The target was a rhodanese-like domain-containing protein from Pseudonocardiaceae.

Target sequence: MQVKEIDVDGFASARDGFEVLDVRSPEEFASGHVPGAVNVPLPGLGAVAGRFAGQRVFVICQSGGRSATAARTLTAAGADATSVAGGTAGWLESGRRVDTGL

Starting minibinder sequence: SEIKKKIVSLLKEMIDIIKEAERLGRSKVEMIQGLQNPYIKIYRLVKKSGDEKLREKVDDIVDEKFEPKPSVKELEKEVKKLEQ

Structure prediction before any mutation:
């Protein structure tokens, strides 16, 4: 199954009103994350994926690998999941702000 | 390629940052924050390359080998594979 993908600029424009799931470790999330993102580390995602059924969600990790995996899991559970290509690294490269902490 | 060589150099820089953070007893959060500048530079080079296979290889290293806290030896192994 091909994963829906969006680049960082498109994500920034489209994200308002939708959940942003950061699937990195809590330590990575605390080091800097997209404002408003919720940390759902990938190892535990399967247990909660069903709660996103019927929702449009964006999924972000460090560079795009883990979020593509997460988006497949969420799509299989019934979510409209889109992976952010370039991840948090791309977000930072674009000059956009991050929050720190849990 | 020249872009690939620059990416390999940046990945080696990240390894050195990890080693120094461990030597100094820095927290995992501080260590990860120190890696952000190399991550940004790698992102620019991967995007500039337009090479999807290269992007996937780099994503595997960055996303799969740095989580939860990669051993330096495993990272060095993966970087050598990329150099090939």
């Amino acid at each position: 199954m091909q994963v829906k993908e969006i680049d960082v600029d498109g994500f920034a424009s489209a994200r308002d009103g939708f959940e942003v799931l950061d699937v990195r470790s809590p330590e990575e999330f605390a080091s800097g994350h997209v404002p408003g993102a919720v940390n759902v580390p990938l190892p535990g995602l399967g247990a909660v994926a069903g709660r996103f059924a019927g929702q449009r969600v964006f999924v972000i990790c460090q560079s795009g690998g883990r979020s593509a995996t997460a988006a497949r899991t969420l799509t299989a559970a019934g979510a409209d999941a889109t992976s952010v290509a370039g991840g948090t690294a791309g977000w930072l490269e674009s000059g956009r702000r991050v929050d720190t902490g849990l | 390629s020249e872009i690939k060589k620059k990416i390999v150099s940046l990945l080696k820089e990240m390894i050195d940052i990890i080693k120094e953070a461990e030597r100094l007893g820095r927290s995992k959060v501080e260590m990860i924050q120190g890696l952000q500048n190399p991550y940004i530079k790698i992102y620019r080079l991967v995007k500039k390359s337009g090479d999807e296979k290269l992007r996937e290889k780099v994503d595997d290293i960055v996303d799969e080998k740095f989580e939860p806290k990669p051993s330096v030896k495993e990272l060095e192994k993966e970087v050598k594979k990329l150099e090939q």

All structures and binding changes described here were computed, not measured.

## Mutant 1: Q36R

The Q36R substitution was predicted to improve affinity over the starting design. In the binder's second helix, Q36 had rested against target L92. Arginine kept that contact and added a hydrogen bond to the backbone of target S31, a plausible source of the gain. This mutant became the parent for the next substitution.

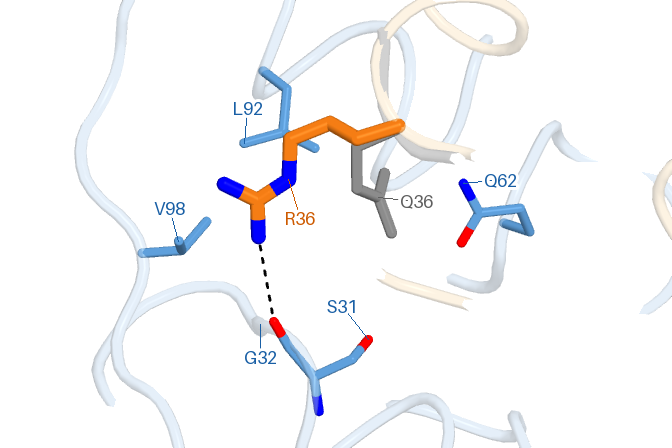
Q36R, with the old side chain in gray, the new one in orange, and target residues including S31 and L92 in blue. Each close-up shows one of several predicted models, with close polar atoms joined by dashes; the text follows the consensus of the predictions, so the two can differ.

## Mutant 2: E67D

Carrying E67D, the binder was expected to attach more firmly. At this third-helix position, both acids formed a salt bridge with target R66 and lay near the like charge of target E28. The shorter aspartate gave up a hydrogen bond to the backbone of target S25, while binder D63 gained hydrogen bonds to target S63 and G64 and lost its packing on G65. Shortening the side chain may have let D63 settle better. E67D was carried forward.

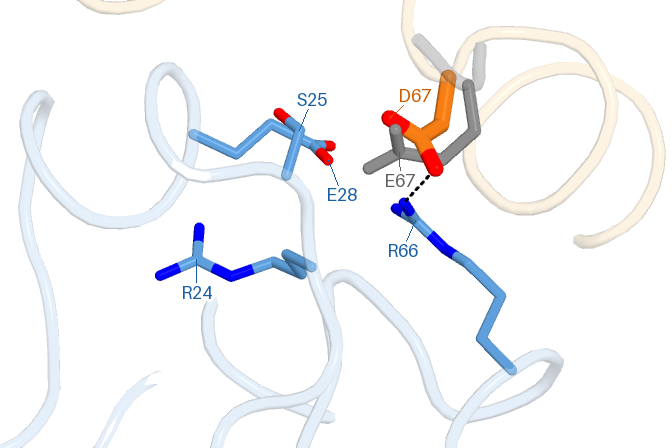
E67D beside target S25, E28 and R66.

## Mutant 3: P68L

With P68L, the modelled complex appeared far less stable than the parent. Binder P68, in the loop after the third helix, had only grazed target S25, and the mutant could not be placed reliably on the target. So slight a contact did not explain the loss, although proline's restricted backbone may have mattered.

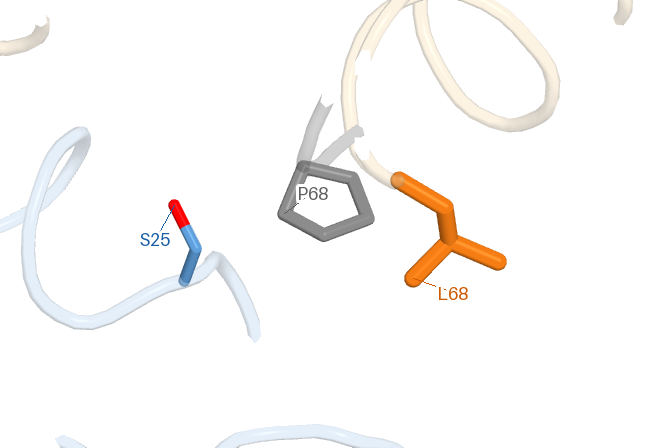
P68L near target S25.

## Mutant 4: I32F

The I32F substitution enhanced predicted affinity. From the second helix, isoleucine had lain against target E27, E28 and S31, whereas phenylalanine touched only the glutamates. Binder Q33 lost a hydrogen bond to the backbone of target S31, and binder D67 was no longer close to target E28. Relief of that repulsion, or a good fit of the ring along the glutamates' nonpolar stems, could have outweighed the losses. I32F was retained.

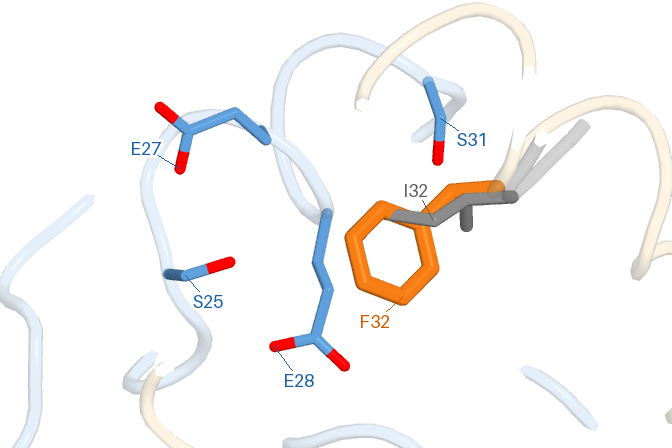
I32F with target E27, E28 and S31.

## Mutant 5: Y43N

For Y43N, computed affinity declined steeply from the parent. The second-helix tyrosine had spanned target G86, A89, G90 and E93. Asparagine hydrogen-bonded to the G86 backbone but packed only against A89. New salt bridges from binder K47 and R55 to target E93 and E5, respectively, did not compensate, suggesting that broad coverage mattered more here than added polar pairs.

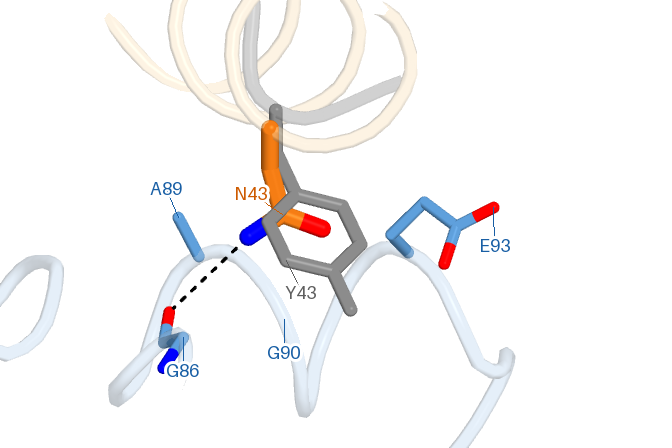
Y43N facing target G86, A89, G90 and E93.

## Mutant 6: D59W

With D59W, the binder was predicted to hold the target far less firmly. In the third helix, D59 had hydrogen-bonded to target S63, which tryptophan merely leaned against. Binder D63 also lost hydrogen bonds to the backbone of target S63 and G64, and binder D67 again approached target E28. The bulky ring probably disturbed the polar network around this target loop.

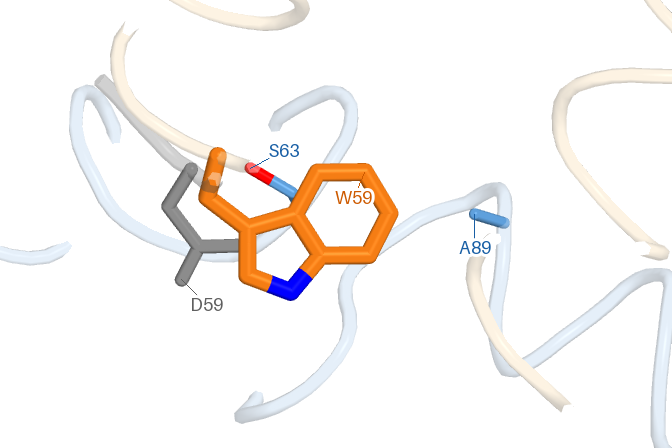
D59W with target S63 and A89.

## Mutant 7: Y39Q

Carrying Y39Q, the modelled complex appeared about as stable as the parent. Both side chains reached from the second helix to target Q62, and glutamine added a hydrogen bond to it. Such a bond may offer little net gain when it replaces bonds to water. The parent kept Y39.

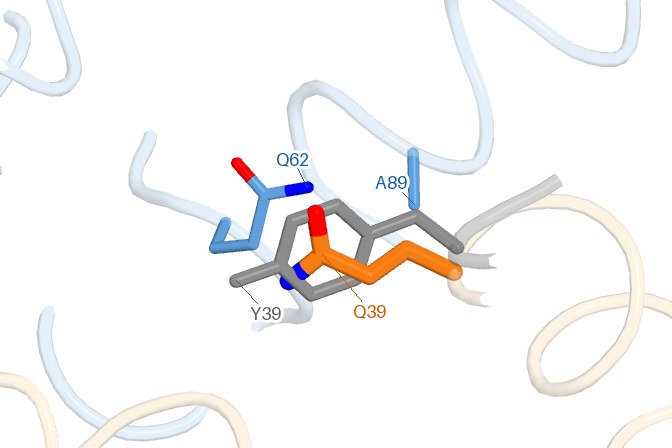
Y39Q beside target Q62 and A89.

## Mutant 8: D67G

The D67G substitution greatly enhanced predicted affinity. Aspartate had packed against target R66, whereas glycine only brushed target S25, E28 and R66. Binder P68 now rested on R66, and binder D63 ceased to pack there. Removing the side chain apparently made room for a better fit around the target arginine. This mutant became the parent.

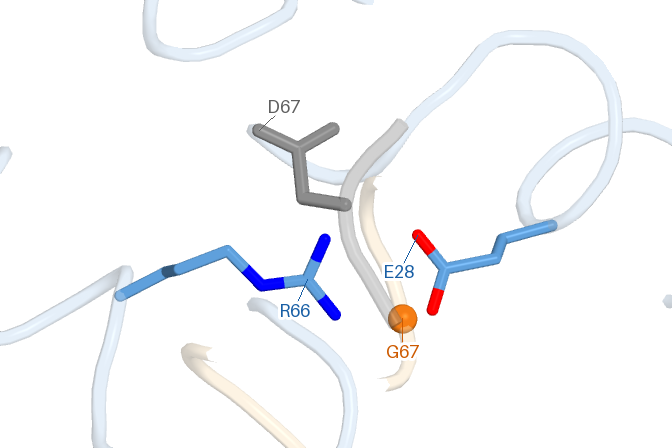
D67G near target E28 and R66, with the old binder superimposed on the new pose.

## Mutant 9: R36Q

For the reversion R36Q, computed affinity showed no real departure from the parent. Unlike the glutamine of the starting design, this one matched arginine in both touching target L92 and hydrogen-bonding to the backbone of target S31. Together with the first mutant, this suggested that the bond mattered more than the positive charge. R36 stayed.

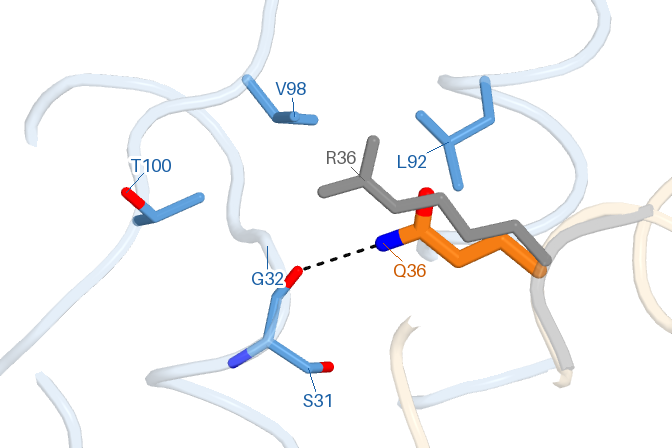
R36Q among target S31, G32, L92 and V98.

## Mutant 10: F32K

Carrying F32K, the binder was expected to attach much less firmly. Phenylalanine had lain across target E27 and E28, and the lysine mutant yielded no dependable binding geometry from which to read contacts. Although lysine offered a complementary charge, the result hinted that these glutamates served mainly as a packing surface.

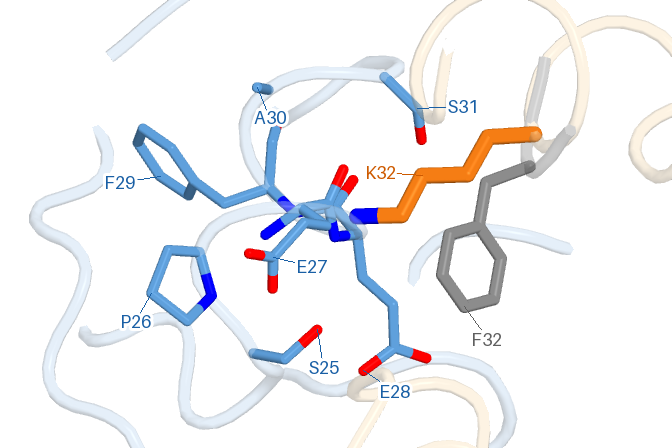
F32K superimposed on the parent's pose, near target E27, E28 and S31.

## Mutant 11: G67R

With G67R, the predicted complex appeared far less stable than the parent. Where glycine had left space, arginine pressed against target R66, bringing like charges together. Binder P68 lost its contact with R66, and binder D63 lost a hydrogen bond to target S63 while gaining packing on G65 and R66. Both repulsion and crowding may have contributed.

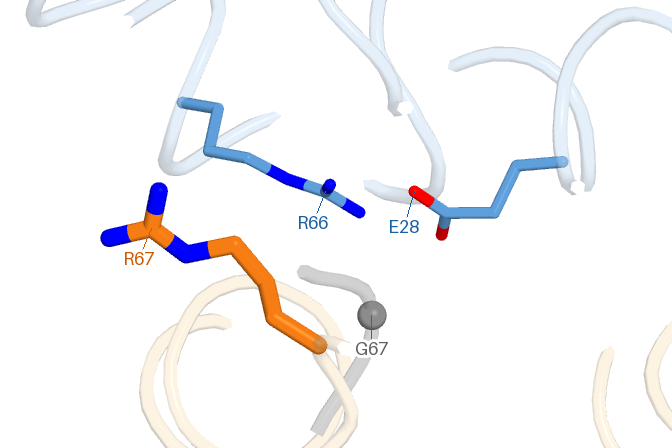
G67R with target E28 and R66.

## Mutant 12: G67W

The G67W substitution sharply reduced computed affinity. Tryptophan packed against target S25, E28 and R66, which glycine had scarcely reached, and binder D63 replaced P68 in packing against R66. Because tryptophan is uncharged, the loss pointed to bulk as a liability in itself.

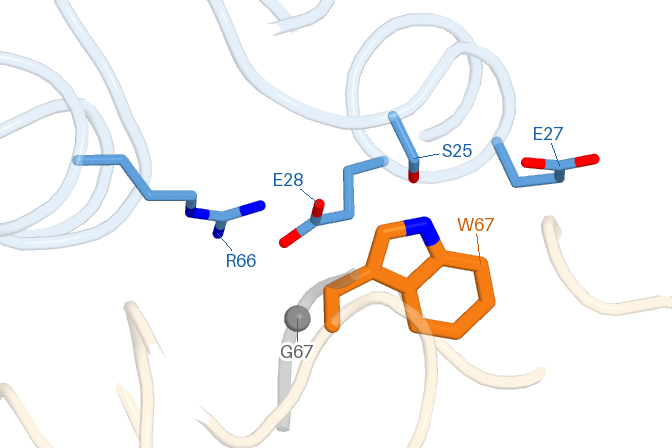
G67W among target S25, E27, E28 and R66.

## Mutant 13: G67T

For G67T, predicted affinity fell far below that of the parent. Threonine added packing against target E28 and R66 and a hydrogen bond to R66. However, binder D63 shifted its packing from target C61 and Q62 to G65, and binder E64 lost contact with G65. Binder P68 kept its contact this time, so its displacement could not explain every loss at position 67. More likely, even a modest side chain there altered how the helix met the target loop.

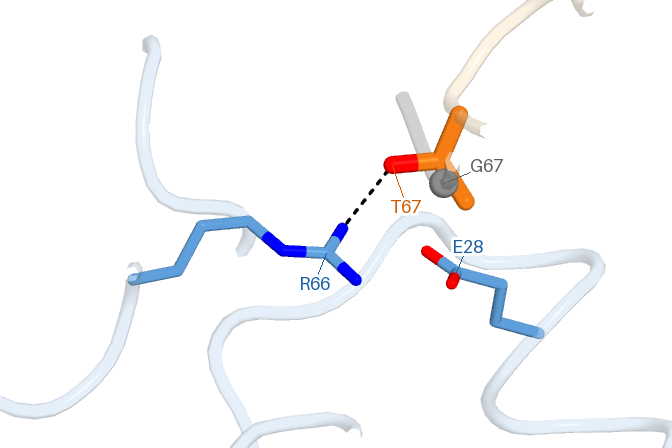
G67T beside target E28 and R66.

## Mutant 14: E64S

Bearing E64S, the binder was expected to attach about as firmly as the parent. The third-helix glutamate had rested on target G65, whereas serine only skimmed G65 and R66. Elsewhere, binder R55 gained a salt bridge with target E5. The lost contact was presumably minor or offset, and E64 remained.

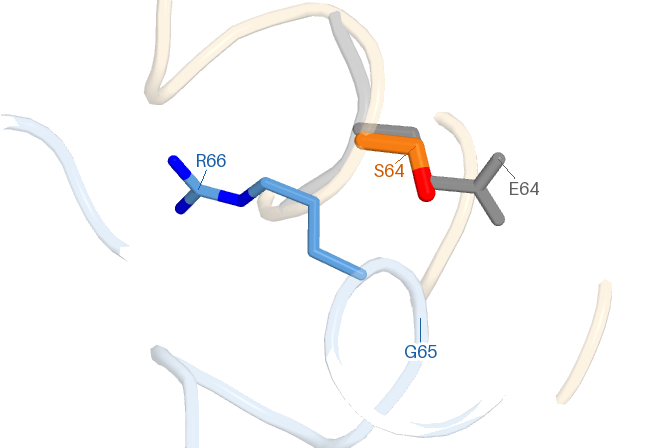
E64S near target G65 and R66.

## Mutant 15: Y43Q

Carrying Y43Q, the modelled complex appeared much less stable than the parent. Glutamine preserved contact with target G86, A89 and G90 but not E93, which gained a salt bridge with binder K47. Both amides tried here had thus given up the ring and its packing on E93, implying that this patch favored a broad, flat side chain.

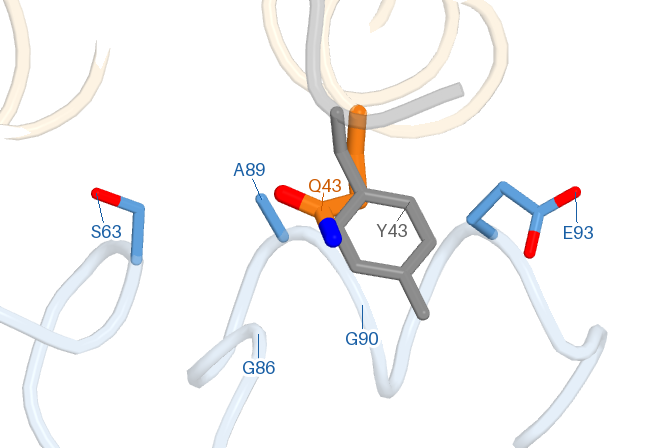
Y43Q facing target G86, A89, G90 and E93.

## Mutant 16: P68H

The P68H substitution reduced predicted affinity. Proline had sat against target R66, but histidine made only glancing contact with target P43 and R66, and binder D63 resumed packing on R66. As with leucine earlier, losing proline's constraint on the binder loop may have been responsible, here compounded by the weakened contact.

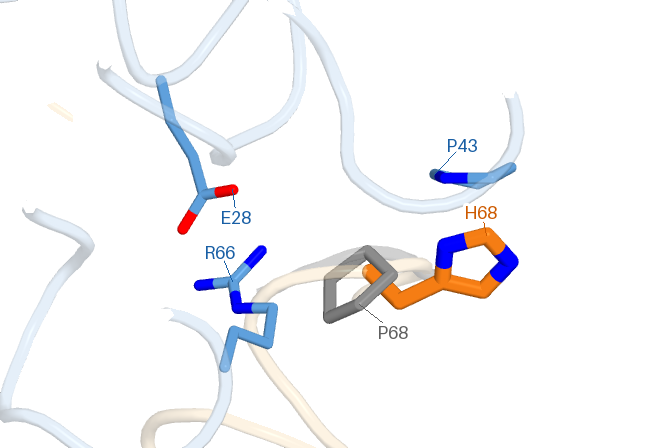
P68H with target E28, P43 and R66.

## Mutant 17: K28I

For K28I, computed affinity showed a large decline from the parent. At this second-helix position, lysine and isoleucine both lay against target E27, so the contacts did not explain the result. One possibility was the loss of positive charge beside an acidic surface.

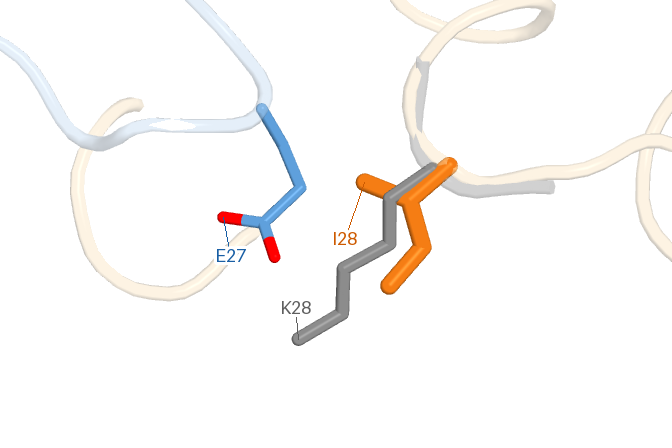
K28I beside target E27.

## The final design and the target's preferences

The best design was mutant 8, which carried I32F/Q36R/E67G, with position 67 changed by way of aspartate. Its predicted binding was far better than that of the starting design.

Final sequence: SEIKKKIVSLLKEMIDIIKEAERLGRSKVEMFQGLRNPYIKIYRLVKKSGDEKLREKVDDIVDEKFGPKPSVKELEKEVKKLEQ

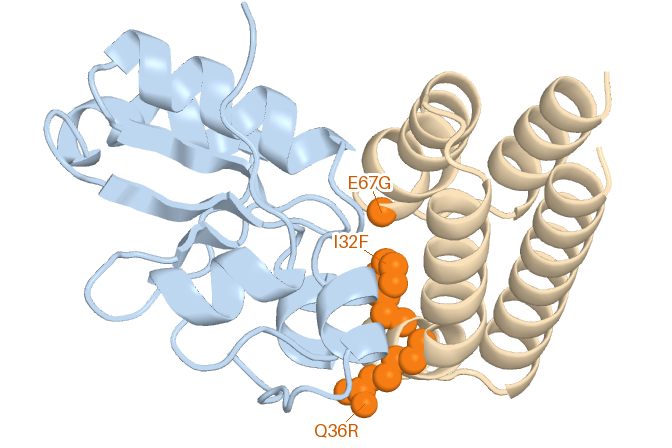
The final complex, with the target in pale blue, the binder in pale orange and the I32F/Q36R/E67G positions as orange spheres.

Along the binder's second helix, the predictions favored aromatic rings at two sites: F32 against target E27 and E28, and Y43 across target G86, A89, G90 and E93. They also favored lysine over isoleucine at position 28, and a hydrogen-bond donor at 36 able to reach the backbone of target S31. Binder I40 lay against target L92 and E93, and binder R44 formed a salt bridge with E93, though neither was varied.

In and after the third helix, the predictions favored a small hydrogen-bonding residue, D59, at target S63, and glycine followed by proline at 67 and 68 beside target R66. Binder D63, also never varied, appeared central, hydrogen-bonding to the target backbone from Q62 to G65 and pairing with R66.

Binder positions 39 and 64 tolerated the polar replacements tried. The changes to avoid, by these predictions, were exchanging the rings at 32 and 43 for polar or charged side chains, replacing K28 with a branched hydrophobe, removing P68, and adding bulk at 59 or 67.